An isoleucine at the start of a hydrophobic strand is the landmark of this site on a DUF3108 domain-containing protein. The starting nanobody gathers framework and CDR2 side chains around it.

Target sequence: MKSLLFTIFLTIAFLELAAQKCGSLYFSSGKKTIQLASYTRRGDDDGQIVYKISNISVKGNTSSSQINVQIFDKLQKLIGSNICNVKCNGNILLLDMKFFLPQQQIEQFKNAAIKEKAAFLEYPIALQPGDRLKDGIFEMEADKNGLELILKMEITERAVAGKEKVSTSAGAWDCFVIKSTTKLSIKTGPISIPIQFETTEWFNPSAGIIKTTNSTGYTEIVAIN

Starting nanobody: EVQLQESGGGLVQAGGSLRLSCAASGSGFVIFYTGWYRQAPGKQREVVAVILKDGTTIYVDSVKGRFTISRDNAKNTVYLQMNSLKPEDTAVYYCNVFGLRAFLLGEWGKGTLVTVSS

Modelled complex:
Amino acid sequence: MKSLLFTIFLTIAFLELAAQKCGSLYFSSGKKTIQLASYTRRGDDDGQIVYKISNISVKGNTSSSQINVQIFDKLQKLIGSNICNVKCNGNILLLDMKFFLPQQQIEQFKNAAIKEKAAFLEYPIALQPGDRLKDGIFEMEADKNGLELILKMEITERAVAGKEKVSTSAGAWDCFVIKSTTKLSIKTGPISIPIQFETTEWFNPSAGIIKTTNSTGYTEIVAIN
Amino acid sequence: EVQLQESGGGLVQAGGSLRLSCAASGSGFVIFYTGWYRQAPGKQREVVAVILKDGTTIYVDSVKGRFTISRDNAKNTVYLQMNSLKPEDTAVYYCNVFGLRAFLLGEWGKGTLVTVSS
């Protein structure tokens, strides 16, 4: 009798632990708004990013949500927005690759004809330093008053470089440091423009991405509500 | 926000030269490329030349060898030197910039008119 009840208790605890992995992510934990501060490389105020979270679904080991990503400049003017999807399939956080797009370029095409395929960047929840992560490939085609634009983004050479504690005004997290190369190809008419830069992300498997840096500046979470 | 101002247009005879300037003003921005675009009457706006952050230049075939894009980082200004101008180069010329953060989607400026007479 006690052995059967102990077995059931362990099984319930195991299921709760698995659900906590996806359910604890700030994208799916019931939070409504995530605020990120943006800074230039020199550390000057560069505005903010606000995630408005909706359509949260948590079912067993899986979760999903929809994020309205809103970008504000340092004068608090809304300068871009996009709808992005987030999924967690028990062991992997899947971020819509639109999270990584140049948001002001997206705003330029707000009223244009846009063609895109959904693409996700994967963040395994079980990580160790030295792990290599899967590439992400995203392509978007837009036409703005006859000016054609094709944007292709590849996030490659993704690797866990180490561990680091990160503190922000929103909390403190033990993070994996993920380094990657972003290759962005912008075709405008017959001209193809290659852009490449390095990105570092501080990822906490129980919360999500806490801080990001690249050649243009950095962002970090400052409030979770 | 960045503001762009084009200048240097005018009327020129075929075979002549003009130098266009694109002055960017504003603060706190990283530009990955600056492009010159043009729009002839009744036509769609098209790219002419771009200059990347690393100084690499790219041209459309119709201007290659005749036009040179360059940048003065101290003045935050991009130039388009246009030589051997042809009547089909007649257009309003615009500059635009691309950056990844904060912003910088060029709002298109008023442009600068280039008229090449035959």

Residues are numbered sequentially along each chain, not by an antibody scheme. The landmark is target I191, and the nanobody's CDR1 and CDR3 cover I193, I195 and F197 farther along the same strand. Every complex here is a model, and every outcome is a prediction drawn from it, not a measurement.

## Variant 1: F98Y/L104K

In CDR3, F98 sits among target P102, Q105, L184, I186 and I195, while L104 only grazes target Q104. The variant is predicted to bind much more weakly, so the starting design remains the current lead. No reliable pose emerges, leaving no contacts to explain the loss or assign it to either replacement.

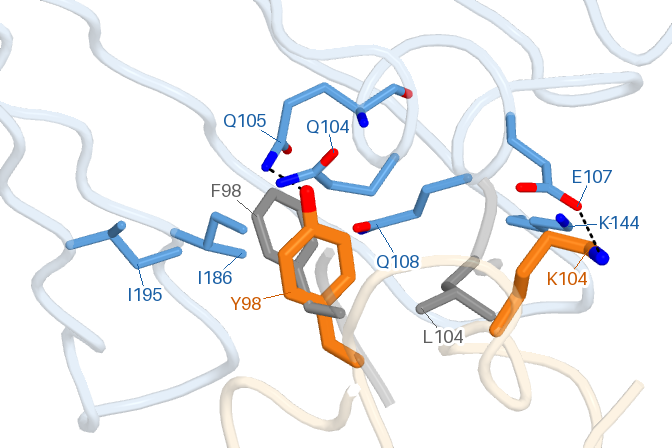
F98Y/L104K, with old side chains gray, new ones orange, and target residues including Q104, Q105, I186 and I195 blue. Dashes in these pictures mark polar contacts in a single prediction; only those that persist from model to model count as bonds in the text.

## Variant 2: L52I/L105R

L52 in CDR2 rests on target P194, and L105 in CDR3 on target Q104. This pair is computed to be favorable and becomes the current lead.

R105 forms a salt bridge with target D46 and a hydrogen bond to its backbone. Binder A102 also engages D46, while I52 hardly reaches P194. Anchoring CDR3 to an acidic residue probably explains the gain, although neither replacement is tested alone.

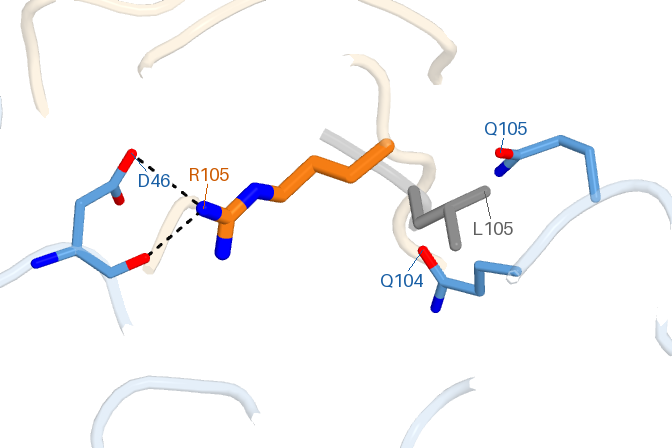
L105R with target D46, Q104 and Q105, the old binder overlaid on the new pose.

## Variant 3: A102P/R105A

In CDR3, A102 lies against target S38, D46 and G217, and its backbone hydrogen-bonds to D46 and N214. Binder R105 supplies the salt bridge to D46. Replacing both is computed to be unfavorable.

The pose shifts, taking P102 to target I79 and leaving A105 in faint contact with target Q108. Proline lacks a backbone NH and alanine lacks a charge, so either could loosen the hold on D46.

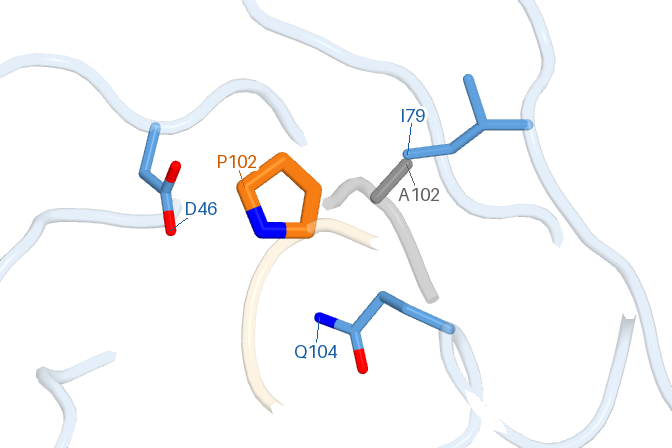
A102P with target D46, I79 and Q104, the old binder overlaid on the new pose.

## Variant 4: L100Q

L100 in CDR3 contacts target F197 and N214 and makes a backbone hydrogen bond to T216. With glutamine here, the nanobody is predicted to bind much more weakly.

Q100 hydrogen-bonds to target T216, but the pose moves and binder R101 loses target D46, N214 and T216. A polar amide likely suits the F197 ring poorly, unsettling the adjoining loop.

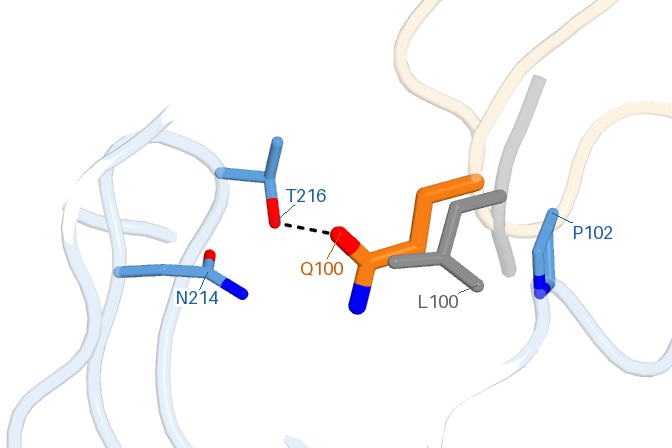
L100Q with target P102, N214 and T216, the old binder overlaid on the new pose.

## Variant 5: F32L/R105G

F32 in CDR1 spans target I195 and F197, and binder R105 pairs with target D46. The computed effect is unfavorable.

In a shifted pose, L32 reaches only I195 and G105 merely brushes target Q104. Losing the ring, the salt bridge or both could be responsible.

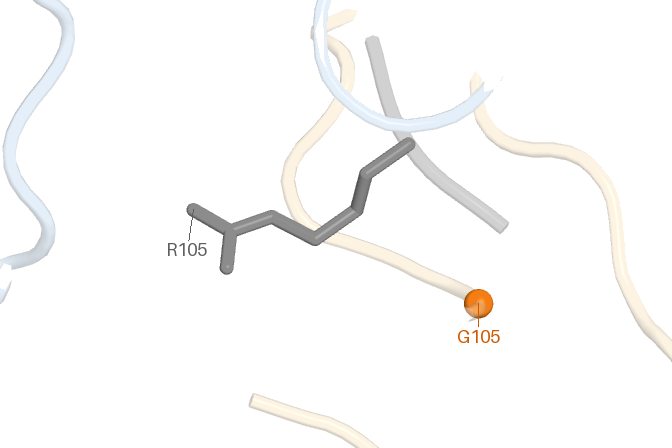
R105G, the old binder overlaid on the new pose, with no target residue near enough to draw.

## Variant 6: F32I/A102T

Both replacements introduce β-branching: where F32 covers target I195 and F197, and where A102 meets target S38, D46 and G217. The variant is predicted to bind more weakly than the current lead.

I32 keeps only I195, and the T102 backbone bonds to target Q104 as the pose shifts. Shorter reach at binder position 32 or a poorly accommodated hydroxyl at 102 may contribute.

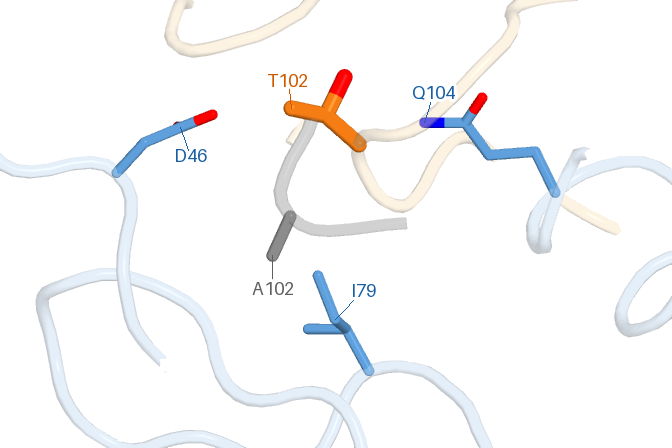
A102T with target D46, I79 and Q104, the old binder overlaid on the new pose.

## Variant 7: V50I

V50 in CDR2 sits on target I191. Adding one carbon is computed to be strongly unfavorable.

I50 touches both target I191 and I193, yet the pose shifts and binder L100 and R101 lose backbone bonds to target T216 and N214, respectively. Extra bulk here seems to displace CDR3, so a local gain in contact can cost more elsewhere.

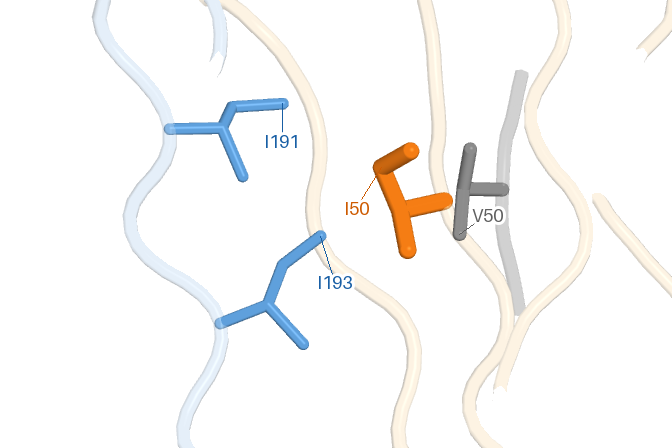
V50I with target I191 and I193.

## Variant 8: F32Y/F98Y

Each ring gains a hydroxyl: F32 on target I195 and F197, and F98 on target P102, Q105, I186 and I195. Predicted binding is essentially unchanged, and the current lead stays.

Y32 trades F197 for a hydrogen bond to the backbone of target Q196, while Y98 retains its neighbors except P102. Keeping the rings probably preserves most of the packing. Evidently Y98, also present in variant 1, can be tolerated in this setting.

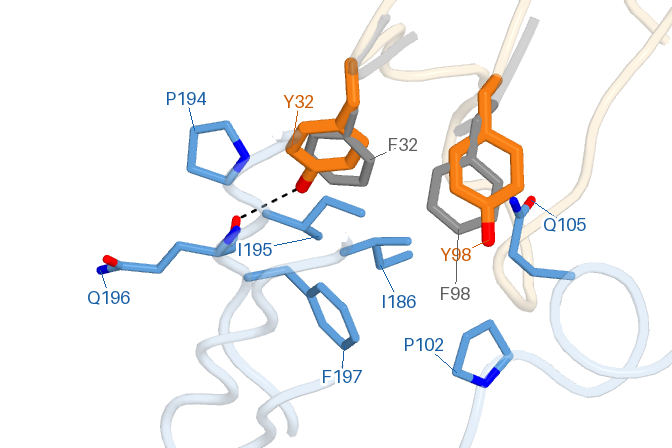
F32Y/F98Y with target residues including Q105, I186, I195, Q196 and F197.

## Variant 9: G28E

G28 in CDR1 makes only marginal contact with target T216. Glutamate here is computed to be unfavorable.

The nanobody adopts a different pose, with E28 against target T40, salt-bridged to R42 and close to the like-charged D44. The new ion pair apparently cannot offset the repulsion and rearrangement.

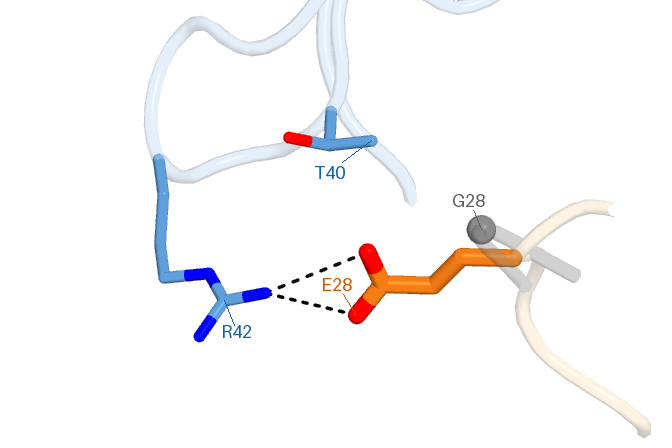
G28E with target T40 and R42, the old binder overlaid on the new pose.

## Variant 10: G28Y

The same glycine, at the edge of target T216, now becomes a large aromatic. This variant is predicted to bind more weakly.

Y28 scarcely meets target T40, and the shifted pose separates binder R101 from target D46 and N214. Both replacements at position 28 suggest that glycine's small size or backbone freedom matters.

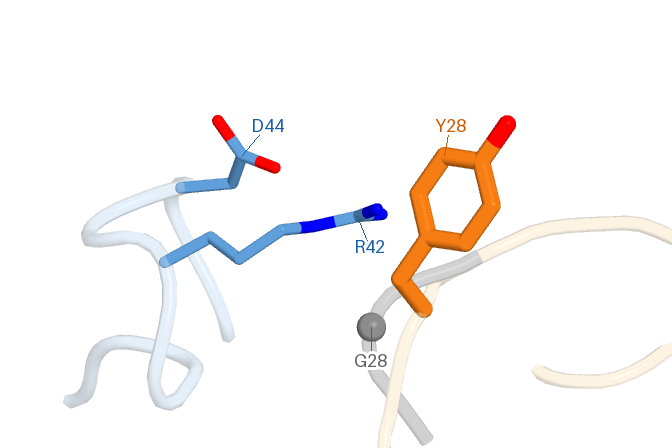
G28Y with target R42 and D44, the old binder overlaid on the new pose.

## Variant 11: F32L/Y33I

In CDR1, F32 covers target I195 and F197, and Y33 leans on target I193. Making both aliphatic is computed to be highly unfavorable.

I33 contacts I193 and I195, but L32 misses F197, and CDR3 loses contacts with target D46 and N214 as the pose moves. Hydrophobicity alone seems an inadequate substitute for the shape of these rings.

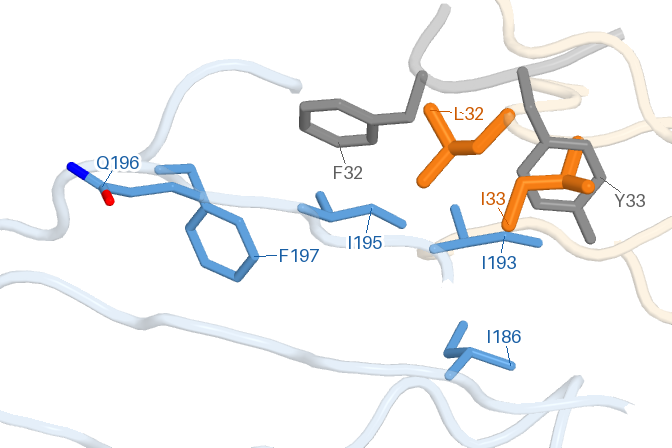
F32L/Y33I with target I186, I193, I195, Q196 and F197.

## Variant 12: F29Y

F29 in CDR1 has no persistent contact with the target. The replacement is computed to be about neutral and is not kept. Y29 finds no steady partner either, which probably explains the indifference.

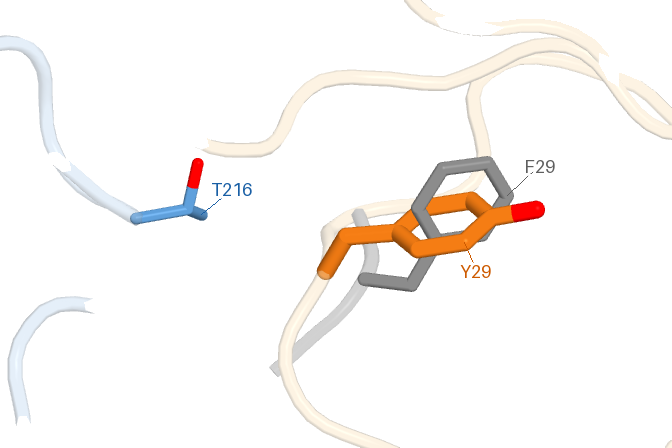
F29Y with target T216.

## Variant 13: F32L/L104M

In the current lead, F32 and L104 share target F197, and they also touch target I195 and P102, respectively. The nanobody is predicted to bind more weakly with this pair.

The pose shifts, L32 retains only I195, and M104 just skims target Q104. Losing the hold on F197 is a plausible cause, though F32L is never tested by itself.

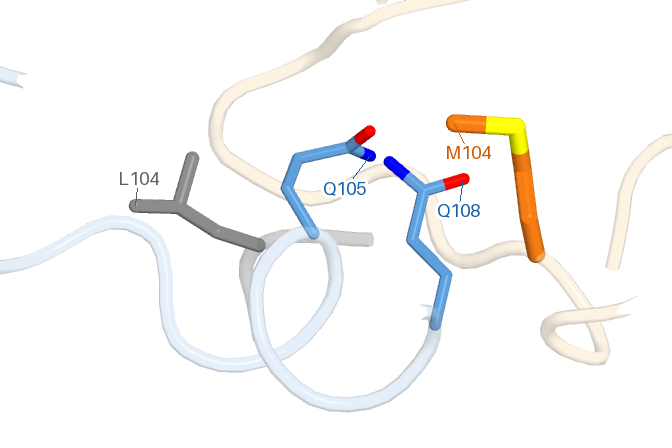
L104M with target Q105 and Q108, the old binder overlaid on the new pose.

## Variant 14: A102V/G106T

In CDR3, A102 nestles against target S38, D46 and G217, and the G106 backbone hydrogen-bonds to target Q104. The variant is predicted to bind more tightly and becomes the current lead.

V102 keeps those neighbors and adds target Y218. T106 preserves the backbone bond and adds packing against target Q104 and Q105. Binder Y37 gains a hydrogen bond to target T188, although L100 and R101 lose backbone bonds. The modestly larger side chains likely fill spare room, but their contributions cannot be separated.

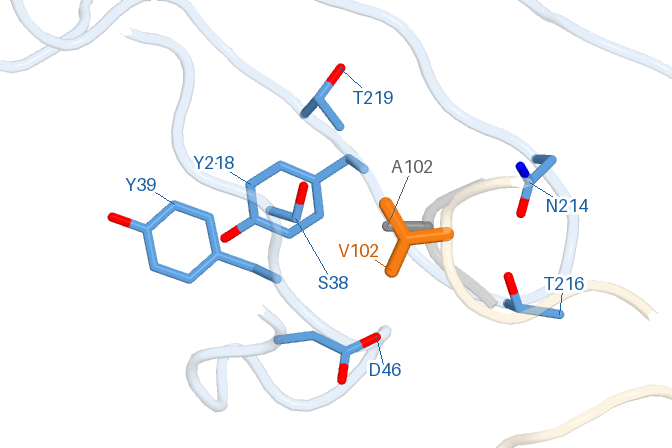
A102V with target residues including S38, D46, N214, T216 and Y218.

## Variant 15: I58F/V102L

I58 in CDR2 rests on target I191, and binder V102 fits against target S38, D46, G217 and Y218. Enlarging both is computed to be strongly unfavorable.

F58 reaches target P190 while binder V60 loses it. L102 no longer contacts D46 or G217, and binder R105 loses its bond to the D46 backbone. Either side chain may be too bulky for its place.

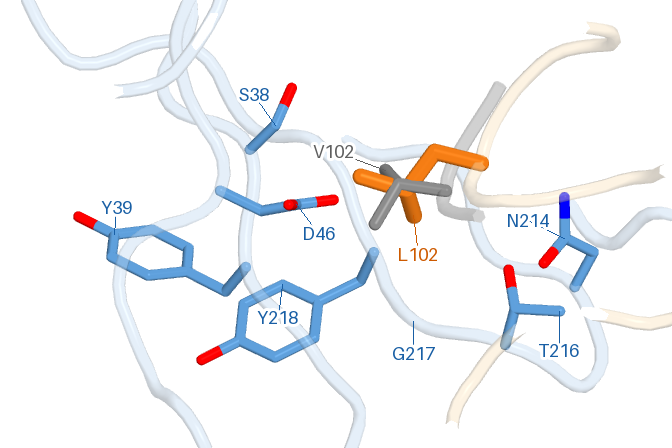
V102L with target residues including S38, D46, G217 and Y218.

## Variant 16: I58K

Binder I58, lying on target I191, now becomes a flexible, charged residue. The result is predicted to bind more tightly and takes over as the current lead.

K58 still lies against I191 and adds a hydrogen bond to the backbone of target S192. Its hydrocarbon stem probably stands in for isoleucine while its amino group reaches a polar partner.

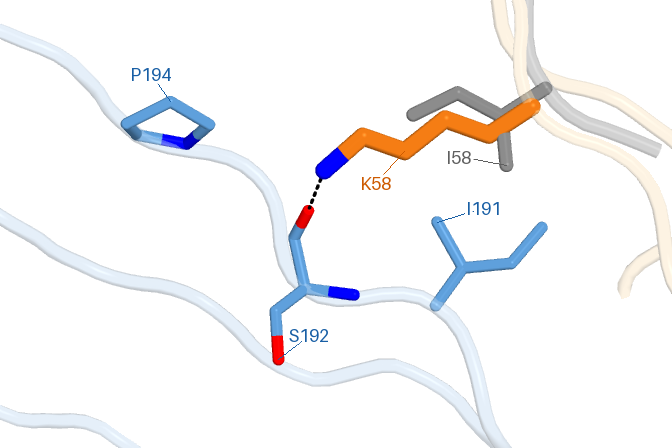
I58K with target I191, S192 and P194.

## What the target wants

The best design overall carries L52I/I58K/A102V/L105R/G106T. It has a confidently modeled interface and is predicted to bind much more tightly than the start.

Final nanobody: EVQLQESGGGLVQAGGSLRLSCAASGSGFVIFYTGWYRQAPGKQREVVAVIIKDGTTKYVDSVKGRFTISRDNAKNTVYLQMNSLKPEDTAVYYCNVFGLRVFLRTEWGKGTLVTVSS

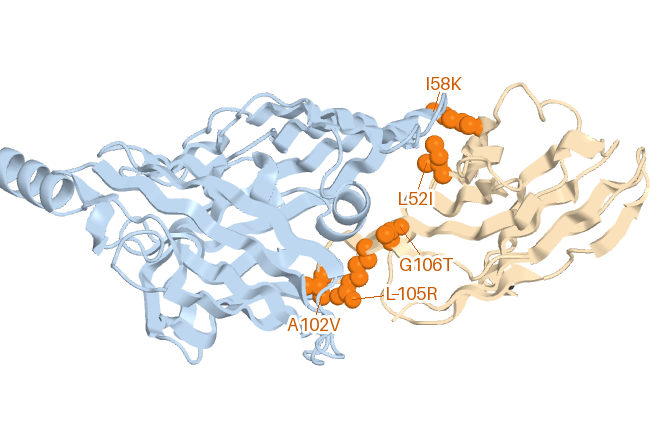
The whole final complex, with the target pale blue, the binder pale orange, and side chains that differ from the start as orange spheres.

The predictions favor close hydrophobic cover of the target strand from I191 to F197. On the binder, this means aromatics at 32, 33 and 98, leucines at 100 and 104, and valine at 50. Lysine at 58 combines that packing with a bond to the strand's backbone.

They also favor a CDR3 anchored at target D46, where binder R101 and R105 form salt bridges in the final model. The preferred combination includes a compact valine at 102, facing target S38 and Y218, and threonine at 106 against the target helix at Q104 and Q105.

The models argue against extra bulk at binder position 50, glutamine at 100 and large side chains at 28. With less certainty, because the replacements come in pairs, they also discourage removing the rings at 32 and 33, giving up L104 or R105, placing phenylalanine at 58, or putting proline, threonine or leucine at 102. New contacts appear most useful when CDR3 stays seated against target D46, N214 and T216.